# Antibody variants against the NET domain of C631.02

One asparagine on a target helix draws side chains from across the antibody's heavy chain and a backbone hydrogen bond from its light chain. The target is the NET domain of bromodomain-containing protein C631.02 from Schizosaccharomyces pombe. Every structure and outcome here is a computed prediction, untested by experiment.

Target: RSLSVDIYPPITYEMQNELAEQCNYLSADQLSHVAEILRAALPHLRNTDEIEIDVSAMPPDVFYKVYYYVCKGDEIGAEAL

Starting Fv: VH: QVQLQQSGPRLVRPSQTLSLTCAISGDSITSNGLGWSWIRQSPSRGLEWLGRTLVHGITINYYAVSVKSRITVNPDTSRNQFTLQLNSVTPEDTALYYCARVYIDRNTGLYFDYWGQGTLVTVSS VL: QSALTQPASVSGSPGQSITISCTGTSSDVGLYKYFSWYQQHPDKAPKVLLYDVSKRPSGVSSRFSGSKSGNTASLTISGLQAEDQADYHCSSTIGGITDVFGGGTKLTVL

Predicted starting complex, target first:
Amino acid sequence: RSLSVDIYPPITYEMQNELAEQCNYLSADQLSHVAEILRAALPHLRNTDEIEIDVSAMPPDVFYKVYYYVCKGDEIGAEAL
Amino acid sequence: QVQLQQSGPRLVRPSQTLSLTCAISGDSITSNGLGWSWIRQSPSRGLEWLGRTLVHGITINYYAVSVKSRITVNPDTSRNQFTLQLNSVTPEDTALYYCARVYIDRNTGLYFDYWGQGTLVTVSS
Amino acid sequence: QSALTQPASVSGSPGQSITISCTGTSSDVGLYKYFSWYQQHPDKAPKVLLYDVSKRPSGVSSRFSGSKSGNTASLTISGLQAEDQADYHCSSTIGGITDVFGGGTKLTVL
């Protein structure tokens, strides 16, 4: 069954760089939420105490979830429609 | 007081892996607003940033393009230390290696406020 | 990658002021928001002198000051003293991601 066409742009170097820059400055609350996104998207992380991410190597679906939370705020209307 | 104490071998053969450890005292590797870097120094290239790791429940790694295919920085929260692994070394990797604490603030940027004592690593047959 | 360019050497006499420049090689000025400066005496690790262009950590003399214009940062040492003879390195975080250092400047106090 086909899903709706995603309205988000393709992942660009500019988006990756923006996420990488912002990751230097994440608050404890933001890091906790990023971890929640990662565990939900990557089942093998659900029982781990520590999560490692490489911003440049994220799978596309995980990248979009983290990117919109970190860089665009949690904009439910833009993502969930 | 914050101190960074380095250890590791001083002689490494070409094609092998260079491995160094930086032990942190007076601070926690997981402290908010901090990161941890490896920097090396040689007469031909001066100071060269290699990478940094941020460890706040999630590990975020940044690596210099020049070494990205060969480098790994591994934090160890239980020992309050972080390691450098640089694979496939050549004589061009001969340098004085430093670890450093990175102070990170959105309003003032990033800078290296505490440095280890330095470890001279020679890559030679 | 963009690098930071410093003069190889500068010299001055005790009591004088000297300035060391640090210029980003990319025309994209937005890449160079934050600069830091490090002093390194022979056989010693570098020590931070300034961060965020002009801010001094505790314990750093007010004789050290900094400024920035476009992609060029400047370190000024006033009232030059013999112990200021050292290497000086600038650094920036390019695009907020990649840390880079200048080539270093050897200061000789005559």

Numbering runs sequentially along each chain, and residues without a chain label belong to the target. The asparagine is N24. Nearby, heavy-chain CDR-H2 pairs with the target strand at I51 and I53 and covers a hydrophobic patch formed by those residues, L31, V34 and A35. Each design modifies the incumbent, the best sequence so far, and its mutations carry forward only if it takes that place.

## CDR-H2 between helix and strand

Design 1 combines heavy-chain L54Q+T59I with light-chain G30R. The leucine rests on N24, the threonine pairs with the strand and touches E52, and the glycine has no steady contact. The variant is predicted to lose affinity. The isoleucine keeps the pairing and the arginine forms a salt bridge with E14, but the glutamine only grazes C23 and N24. Looser packing on the helix may be the cost.

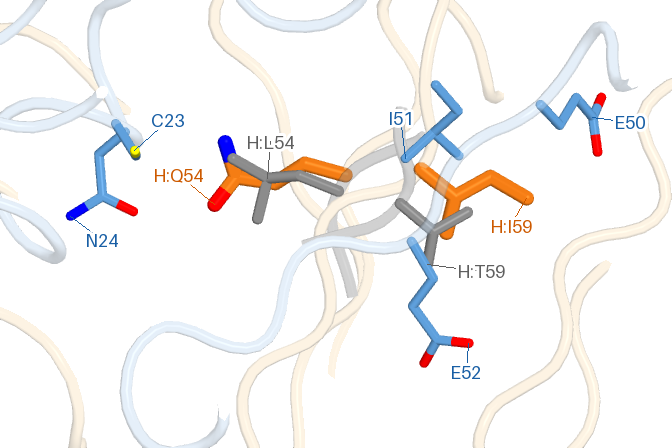
Heavy-chain T59I and L54Q beside target C23, N24 and E50 to E52, with old side chains gray, new ones orange and target residues blue. Throughout, dashed lines are the polar contacts of just the one model drawn; the text follows the consensus of the predictions, so the two can differ.

Design 2, heavy-chain R52Y+I60V, replaces an arginine hydrogen-bonded to N24 and an isoleucine against C23 and I53. Our model estimates that binding diminishes. The tyrosine still bonds to N24, but the valine trades C23 for L31 and I51, and the binder shifts. One or both original residues may help set its orientation.

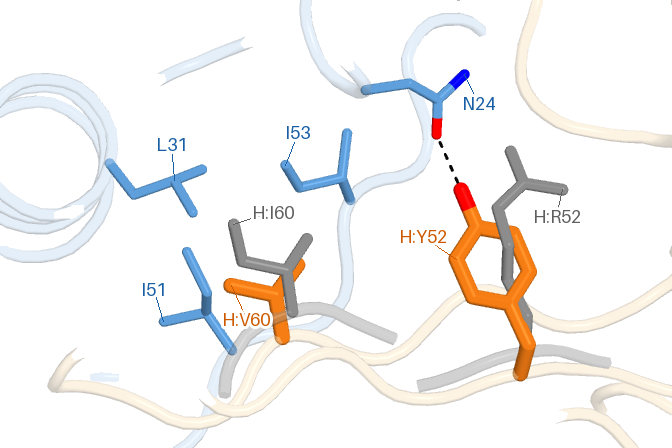
Heavy-chain I60V and R52Y near target N24, L31, I51 and I53, with the old binder overlaid on the new pose.

Design 3 is heavy-chain L54N+H56S+N61D, whose original residues meet N24, L31 and E52, respectively. The binder's predicted hold is much weaker. The new asparagine bonds to N24, the serine scarcely reaches L31, and the aspartate puts a negative charge beside E52. Exchanging a hydrogen bond for repulsion is a likely contributor.

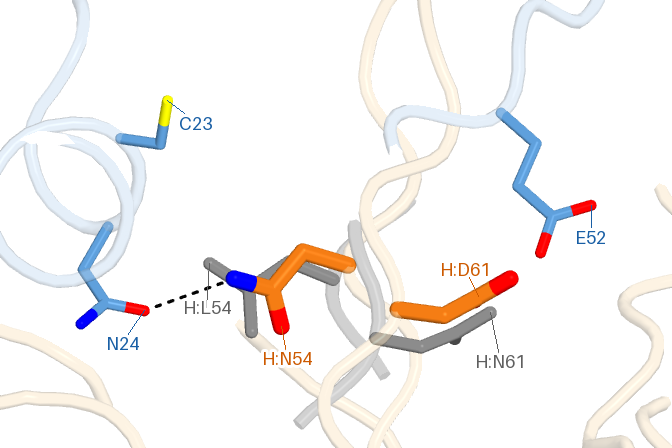
Heavy-chain N61D and L54N with target C23, N24 and E52.

## The hydrophobic patch

Design 4 joins heavy-chain L34Y+I58V to light-chain G95R. The isoleucine spans the patch, the glycine brushes E21, and the leucine has no steady partner. Relative to the incumbent, it is expected to bind about the same. The valine retains L31, A35 and I53, perhaps enough nonpolar cover, while the other new residues contribute little contact.

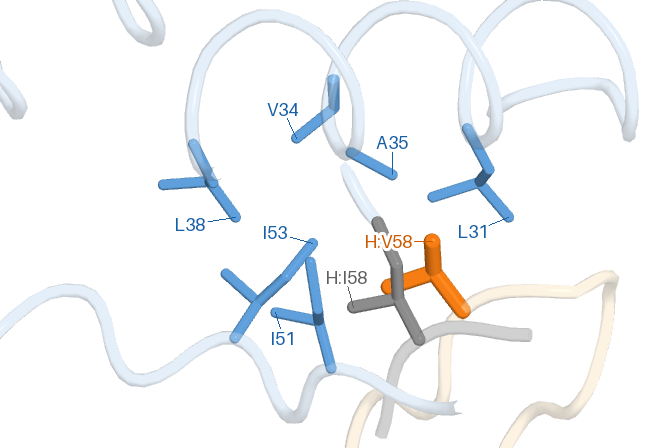
Heavy-chain I58V among target L31, V34, A35, L38, I51 and I53.

Design 5 carries heavy-chain G57R+I60Y and light-chain G95L. The heavy-chain glycine skims D49 to I51, the isoleucine lies on C23 and I53, and the light-chain glycine is near E21. What these mutations do, basically, is sharply reduce predicted binding. No reliable pose emerges, so crowding by the larger side chains is only a guess.

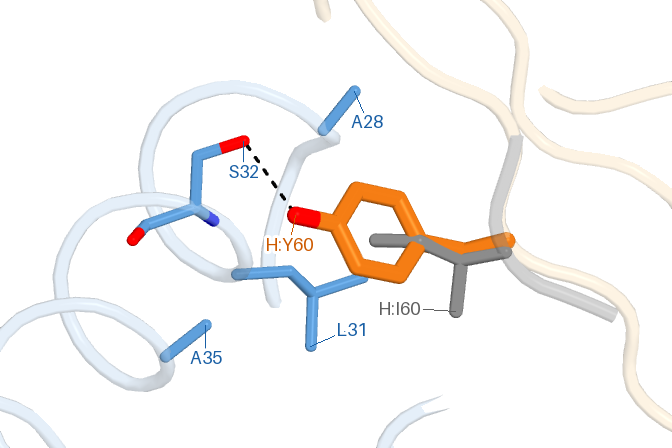
Heavy-chain I60Y with target A28, L31, S32 and A35, the old binder overlaid on the new pose.

Design 6, heavy-chain G57Y+D105Y, replaces that same heavy-chain glycine and an aspartate grazing Y25. The variant is predicted to lose affinity. Heavy-chain Y57 settles on L31, S32 and A35, while heavy-chain Y105 stays peripheral. Heavy-chain I58 loses V34, A35 and I53, suggesting that the neighboring ring competes with it for the patch.

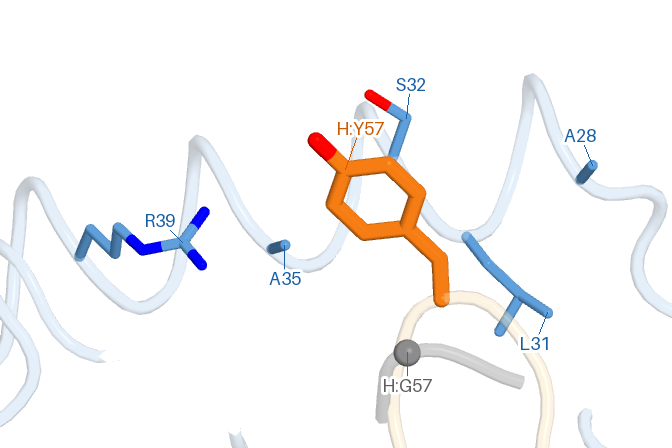
Heavy-chain G57Y near target L31, S32 and A35.

Design 7 combines heavy-chain I58V+T59I with light-chain K55N. The isoleucine covers the patch, the threonine pairs with the strand, and the lysine has no steady contact. Our model estimates a boost in binding, making this the incumbent. The valine gives up only V34, and the asparagine stays unengaged. Heavy-chain I59 keeps the backbone bonds and lies against both E50 and E52. Isoleucine favors strands and can cover the nonpolar stems of glutamates, which may explain the gain, although no mutation is isolated.

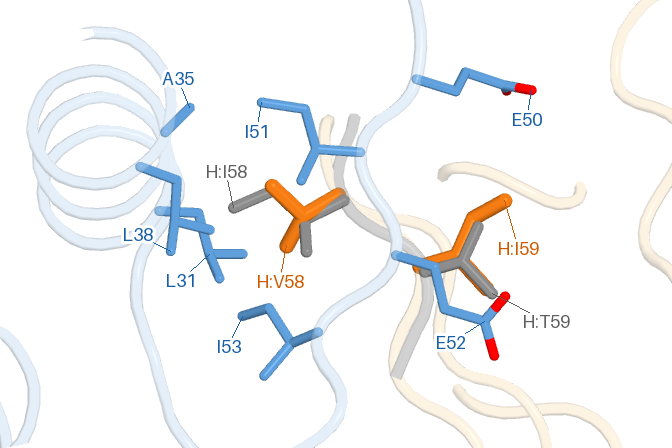
Heavy-chain I58V and T59I with target L31, A35 and E50 to I53.

## The helix face and patch rim

Design 8 is light-chain G95S+G96Y. The first glycine brushes E21, and the second bonds to N24 through its backbone. The modelled hold on the target is far weaker. The serine makes only glancing contacts, while the tyrosine packs and hydrogen-bonds at N17, giving up N24. This loop may need glycine's flexibility to present its backbone.

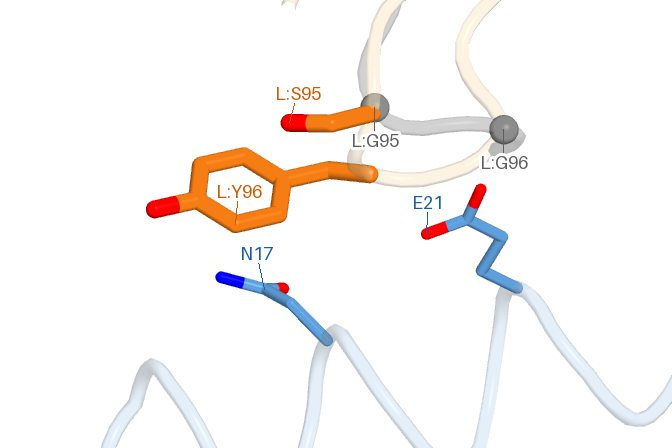
Light-chain G96Y and G95S near target N17 and E21, with the old binder overlaid on the new pose.

Design 9, heavy-chain L54Q+G57I+F112L, changes the leucine on N24, the glycine near D49 to I51, and a phenylalanine without steady contact. Relative to the incumbent, it is expected to bind worse. The glutamine bonds to the N24 backbone, the isoleucine only skims the target, and the new leucine remains unengaged. Neighbors lose packing on C23, N24 and Y25, which may outweigh the added hydrogen bonds.

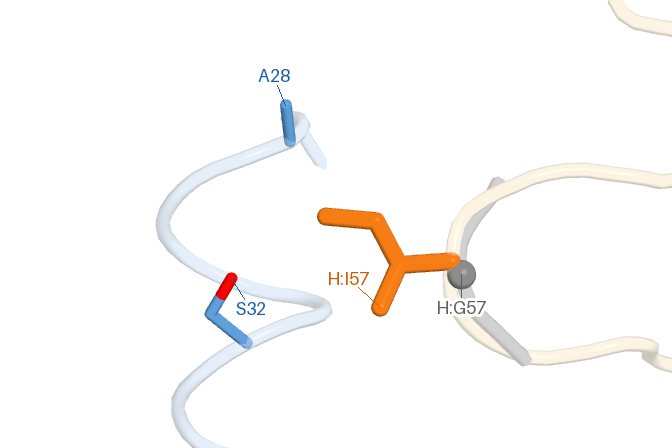
Heavy-chain G57I beside target A28 and S32.

Design 10 is heavy-chain N32Q+V58I+D105E. The valine occupies the patch, while the asparagine and aspartate graze A28 and Y25. What this does, basically, is leave predicted binding as it was. The isoleucine regains V34 and the other two remain marginal. Packing lost elsewhere on I53 and Y25 may offset any benefit.

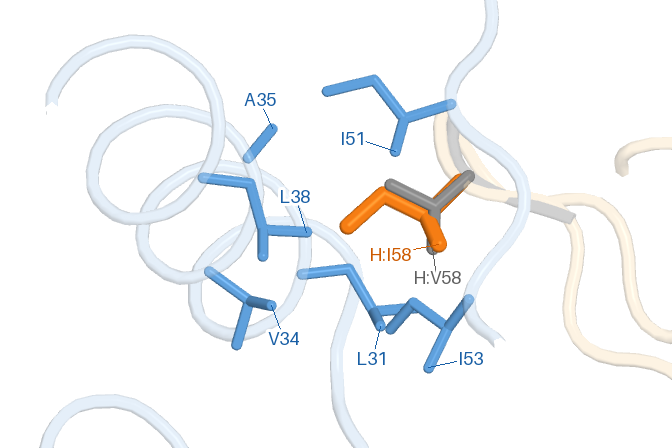
Heavy-chain V58I among target L31, V34, A35, I51 and I53.

## The acidic strand

Design 11 joins heavy-chain V58I+I59R to light-chain G95R, replacing the patch valine, the isoleucine on E50 and E52, and the glycine near E21. The variant is predicted to keep roughly the incumbent's affinity. Heavy-chain I58 reaches V34, and the heavy-chain and light-chain arginines form salt bridges with E52 and E14, respectively. Strand pairing survives, but the new charge pairs may do little more than repay the cost of shedding water.

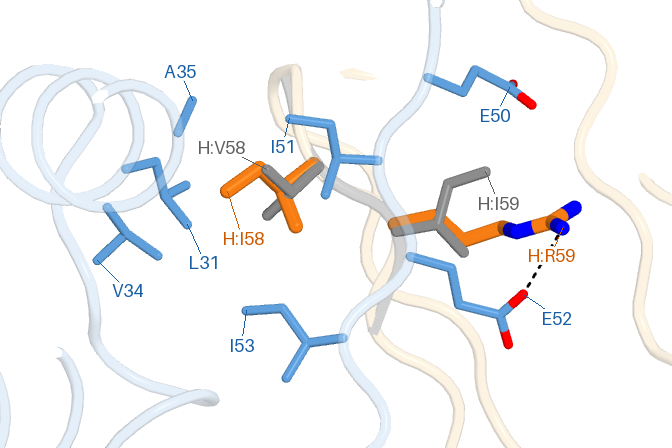
Heavy-chain V58I and I59R with target L31, V34, A35 and E50 to I53.

Design 12 carries heavy-chain I59T+D105E and light-chain G95H. The isoleucine covers E50 and E52, while the aspartate and glycine brush Y25 and E21. Our model estimates diminished binding. The threonine keeps the backbone bonds but covers neither glutamate, and the other replacements hardly touch the target. Thinner strand packing is a plausible cause.

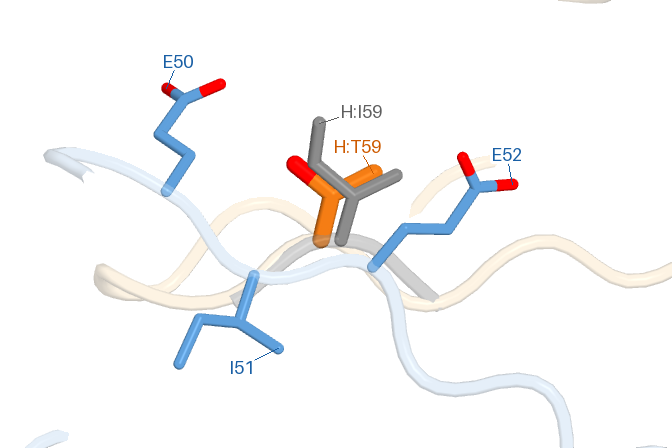
Heavy-chain I59T beside target E50, I51 and E52.

Design 13, heavy-chain L54Q+I59T, replaces the leucine on N24 and the isoleucine on both glutamates. The computed hold is much weaker. The glutamine bonds to the N24 backbone, and the threonine retains E52 but loses E50. Heavy-chain Y62 also lets go of N24, so loosening helix and strand together may explain the large drop.

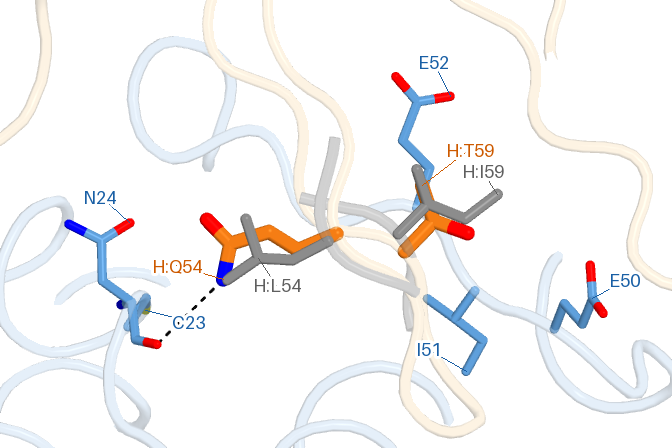
Heavy-chain I59T and L54Q with target C23, N24 and E50 to E52.

## The edges of the site

Design 14 pairs heavy-chain G57I with light-chain G30R. The first glycine skims D49 to I51, and the second has no steady partner. Relative to the incumbent, it is expected to bind better, and it takes over. The isoleucine lies on L31 and A35 and adds a backbone bond to I51, making it a likelier contributor than the unengaged arginine. With different companions in design 9, it made none of these firm contacts.

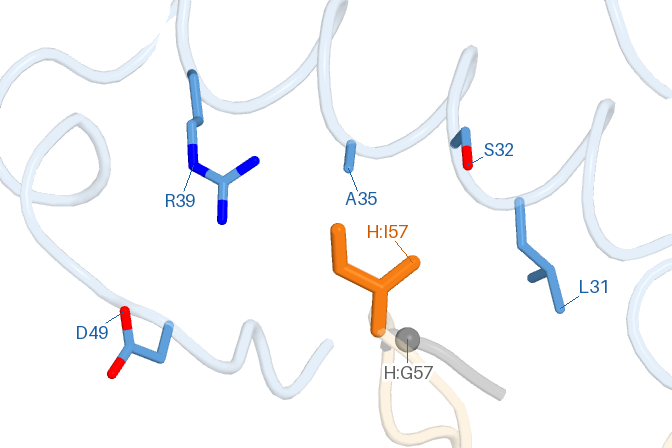
Heavy-chain G57I near target L31, S32, A35 and D49.

Design 15 combines heavy-chain N32L with light-chain V53A+I97V+D99F. The asparagine grazes L26 to A28, the isoleucine meets N17, A20 and E21, and the others lack steady contacts. What the set does, basically, is boost predicted binding, so it becomes the incumbent. The leucine rests on S27 and A28, the new valine keeps all three partners, and the alanine and phenylalanine stay unengaged. Elsewhere, light-chain K33 gains a salt bridge to E21 and heavy-chain N61 a backbone bond to I53, while heavy-chain I57 loses A35 and its I51 bond. The benefit may be spread across these adjustments.

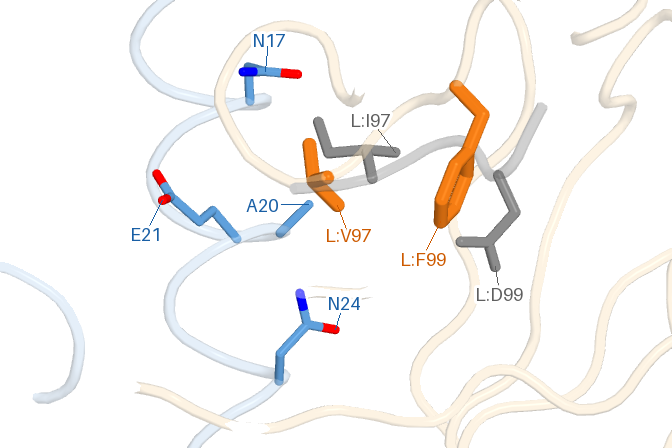
Light-chain I97V and D99F with target N17, A20, E21 and N24.

## Across helix and strand

Design 16 joins heavy-chain L54Q to light-chain L31V+G95R. The heavy-chain leucine now rests on C23, the light-chain leucine lacks steady contact, and the glycine's backbone bonds to N17. The predicted hold is essentially unchanged. The glutamine touches N24 and bonds to the C23 and N24 backbones. The arginine keeps the backbone bond and adds packing on Y13 and N17, while the valine stays unengaged. These contacts may explain why glutamine is tolerated here.

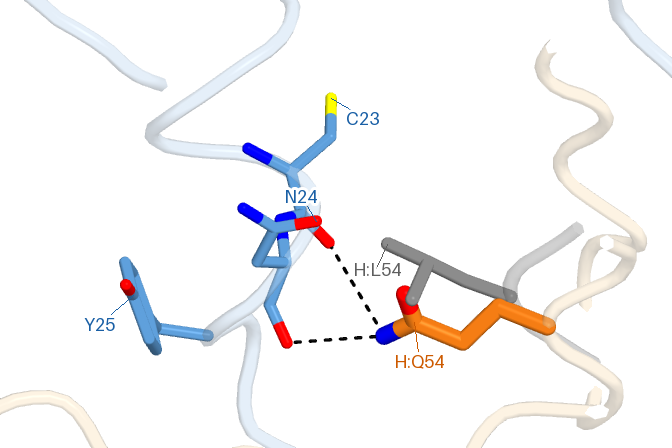
Heavy-chain L54Q beside target C23, N24 and Y25.

Design 17 carries heavy-chain G33N+I59T and light-chain V97I. The glycine has no steady partner, the isoleucine covers E50 and E52, and the valine meets N17, A20 and E21. The variant is predicted to keep about the same affinity. Of the three positions, only the threonine's changes partners, losing E50. Heavy-chain T77 now bonds to E50 and heavy-chain V58 reaches V34 and L38, possibly compensating.

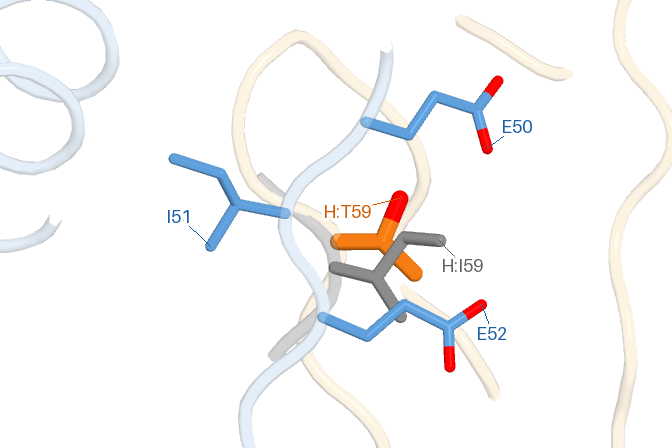
Heavy-chain I59T with target E50, I51 and E52.

Design 18 combines heavy-chain R52W+N61M with light-chain I94T. The arginine hydrogen-bonds to A20 and N24, the asparagine to E52, I53 and V55, and the isoleucine brushes N17. Our model estimates that binding diminishes. The tryptophan and methionine merely lean on N24 and E52, and the threonine has no steady contact. Nonpolar packing seems a poor substitute for those hydrogen bonds.

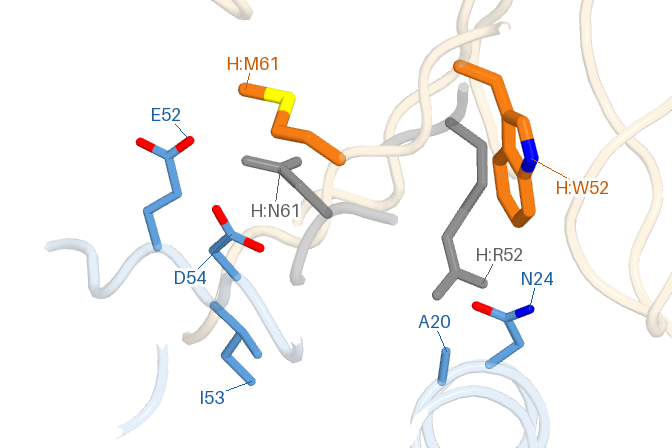
Heavy-chain N61M and R52W near target A20, N24 and E52 to D54.

## The whole interface

Design 15 is the overall best, with predicted binding far better than the start and a confidently modelled interface. It carries heavy-chain N32L+G57I+I58V+T59I and light-chain G30R+V53A+K55N+I97V+D99F.

Final Fv: VH: QVQLQQSGPRLVRPSQTLSLTCAISGDSITSLGLGWSWIRQSPSRGLEWLGRTLVHIVIINYYAVSVKSRITVNPDTSRNQFTLQLNSVTPEDTALYYCARVYIDRNTGLYFDYWGQGTLVTVSS VL: QSALTQPASVSGSPGQSITISCTGTSSDVRLYKYFSWYQQHPDKAPKVLLYDASNRPSGVSSRFSGSKSGNTASLTISGLQAEDQADYHCSSTIGGVTFVFGGGTKLTVL

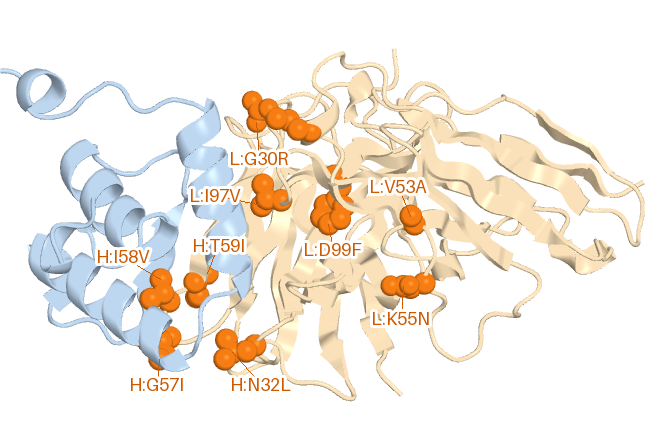
The final complex, with the target pale blue, the binder pale orange and side chains that differ from the start as orange spheres.

Because mutations always come in groups, preferences at single positions are inferences. The predictions favor a CDR-H2 that pairs with the target strand through heavy-chain positions 59 and 61, with aliphatic side chains at heavy-chain 57 to 60. Heavy-chain 58 accepts valine or isoleucine. Heavy-chain 59 does well with isoleucine, tolerates arginine, and accepts threonine only in some settings.

Along the helix and its adjoining loop, they favor hydrogen bonds from heavy-chain R52, leucine at heavy-chain 32 and 54, glycine at light-chain 96 and a branched nonpolar residue at light-chain 97. Heavy-chain Y62, I104 and R106 supply further packing but are never varied.

The predictions disfavor designs with aromatics at heavy-chain 52 or 57 or light-chain 96, replacements for heavy-chain I60, and, in most settings, an amide at heavy-chain 54. Facing target E52, they favor keeping the neutral hydrogen-bond donor heavy-chain N61 and avoiding a negative charge.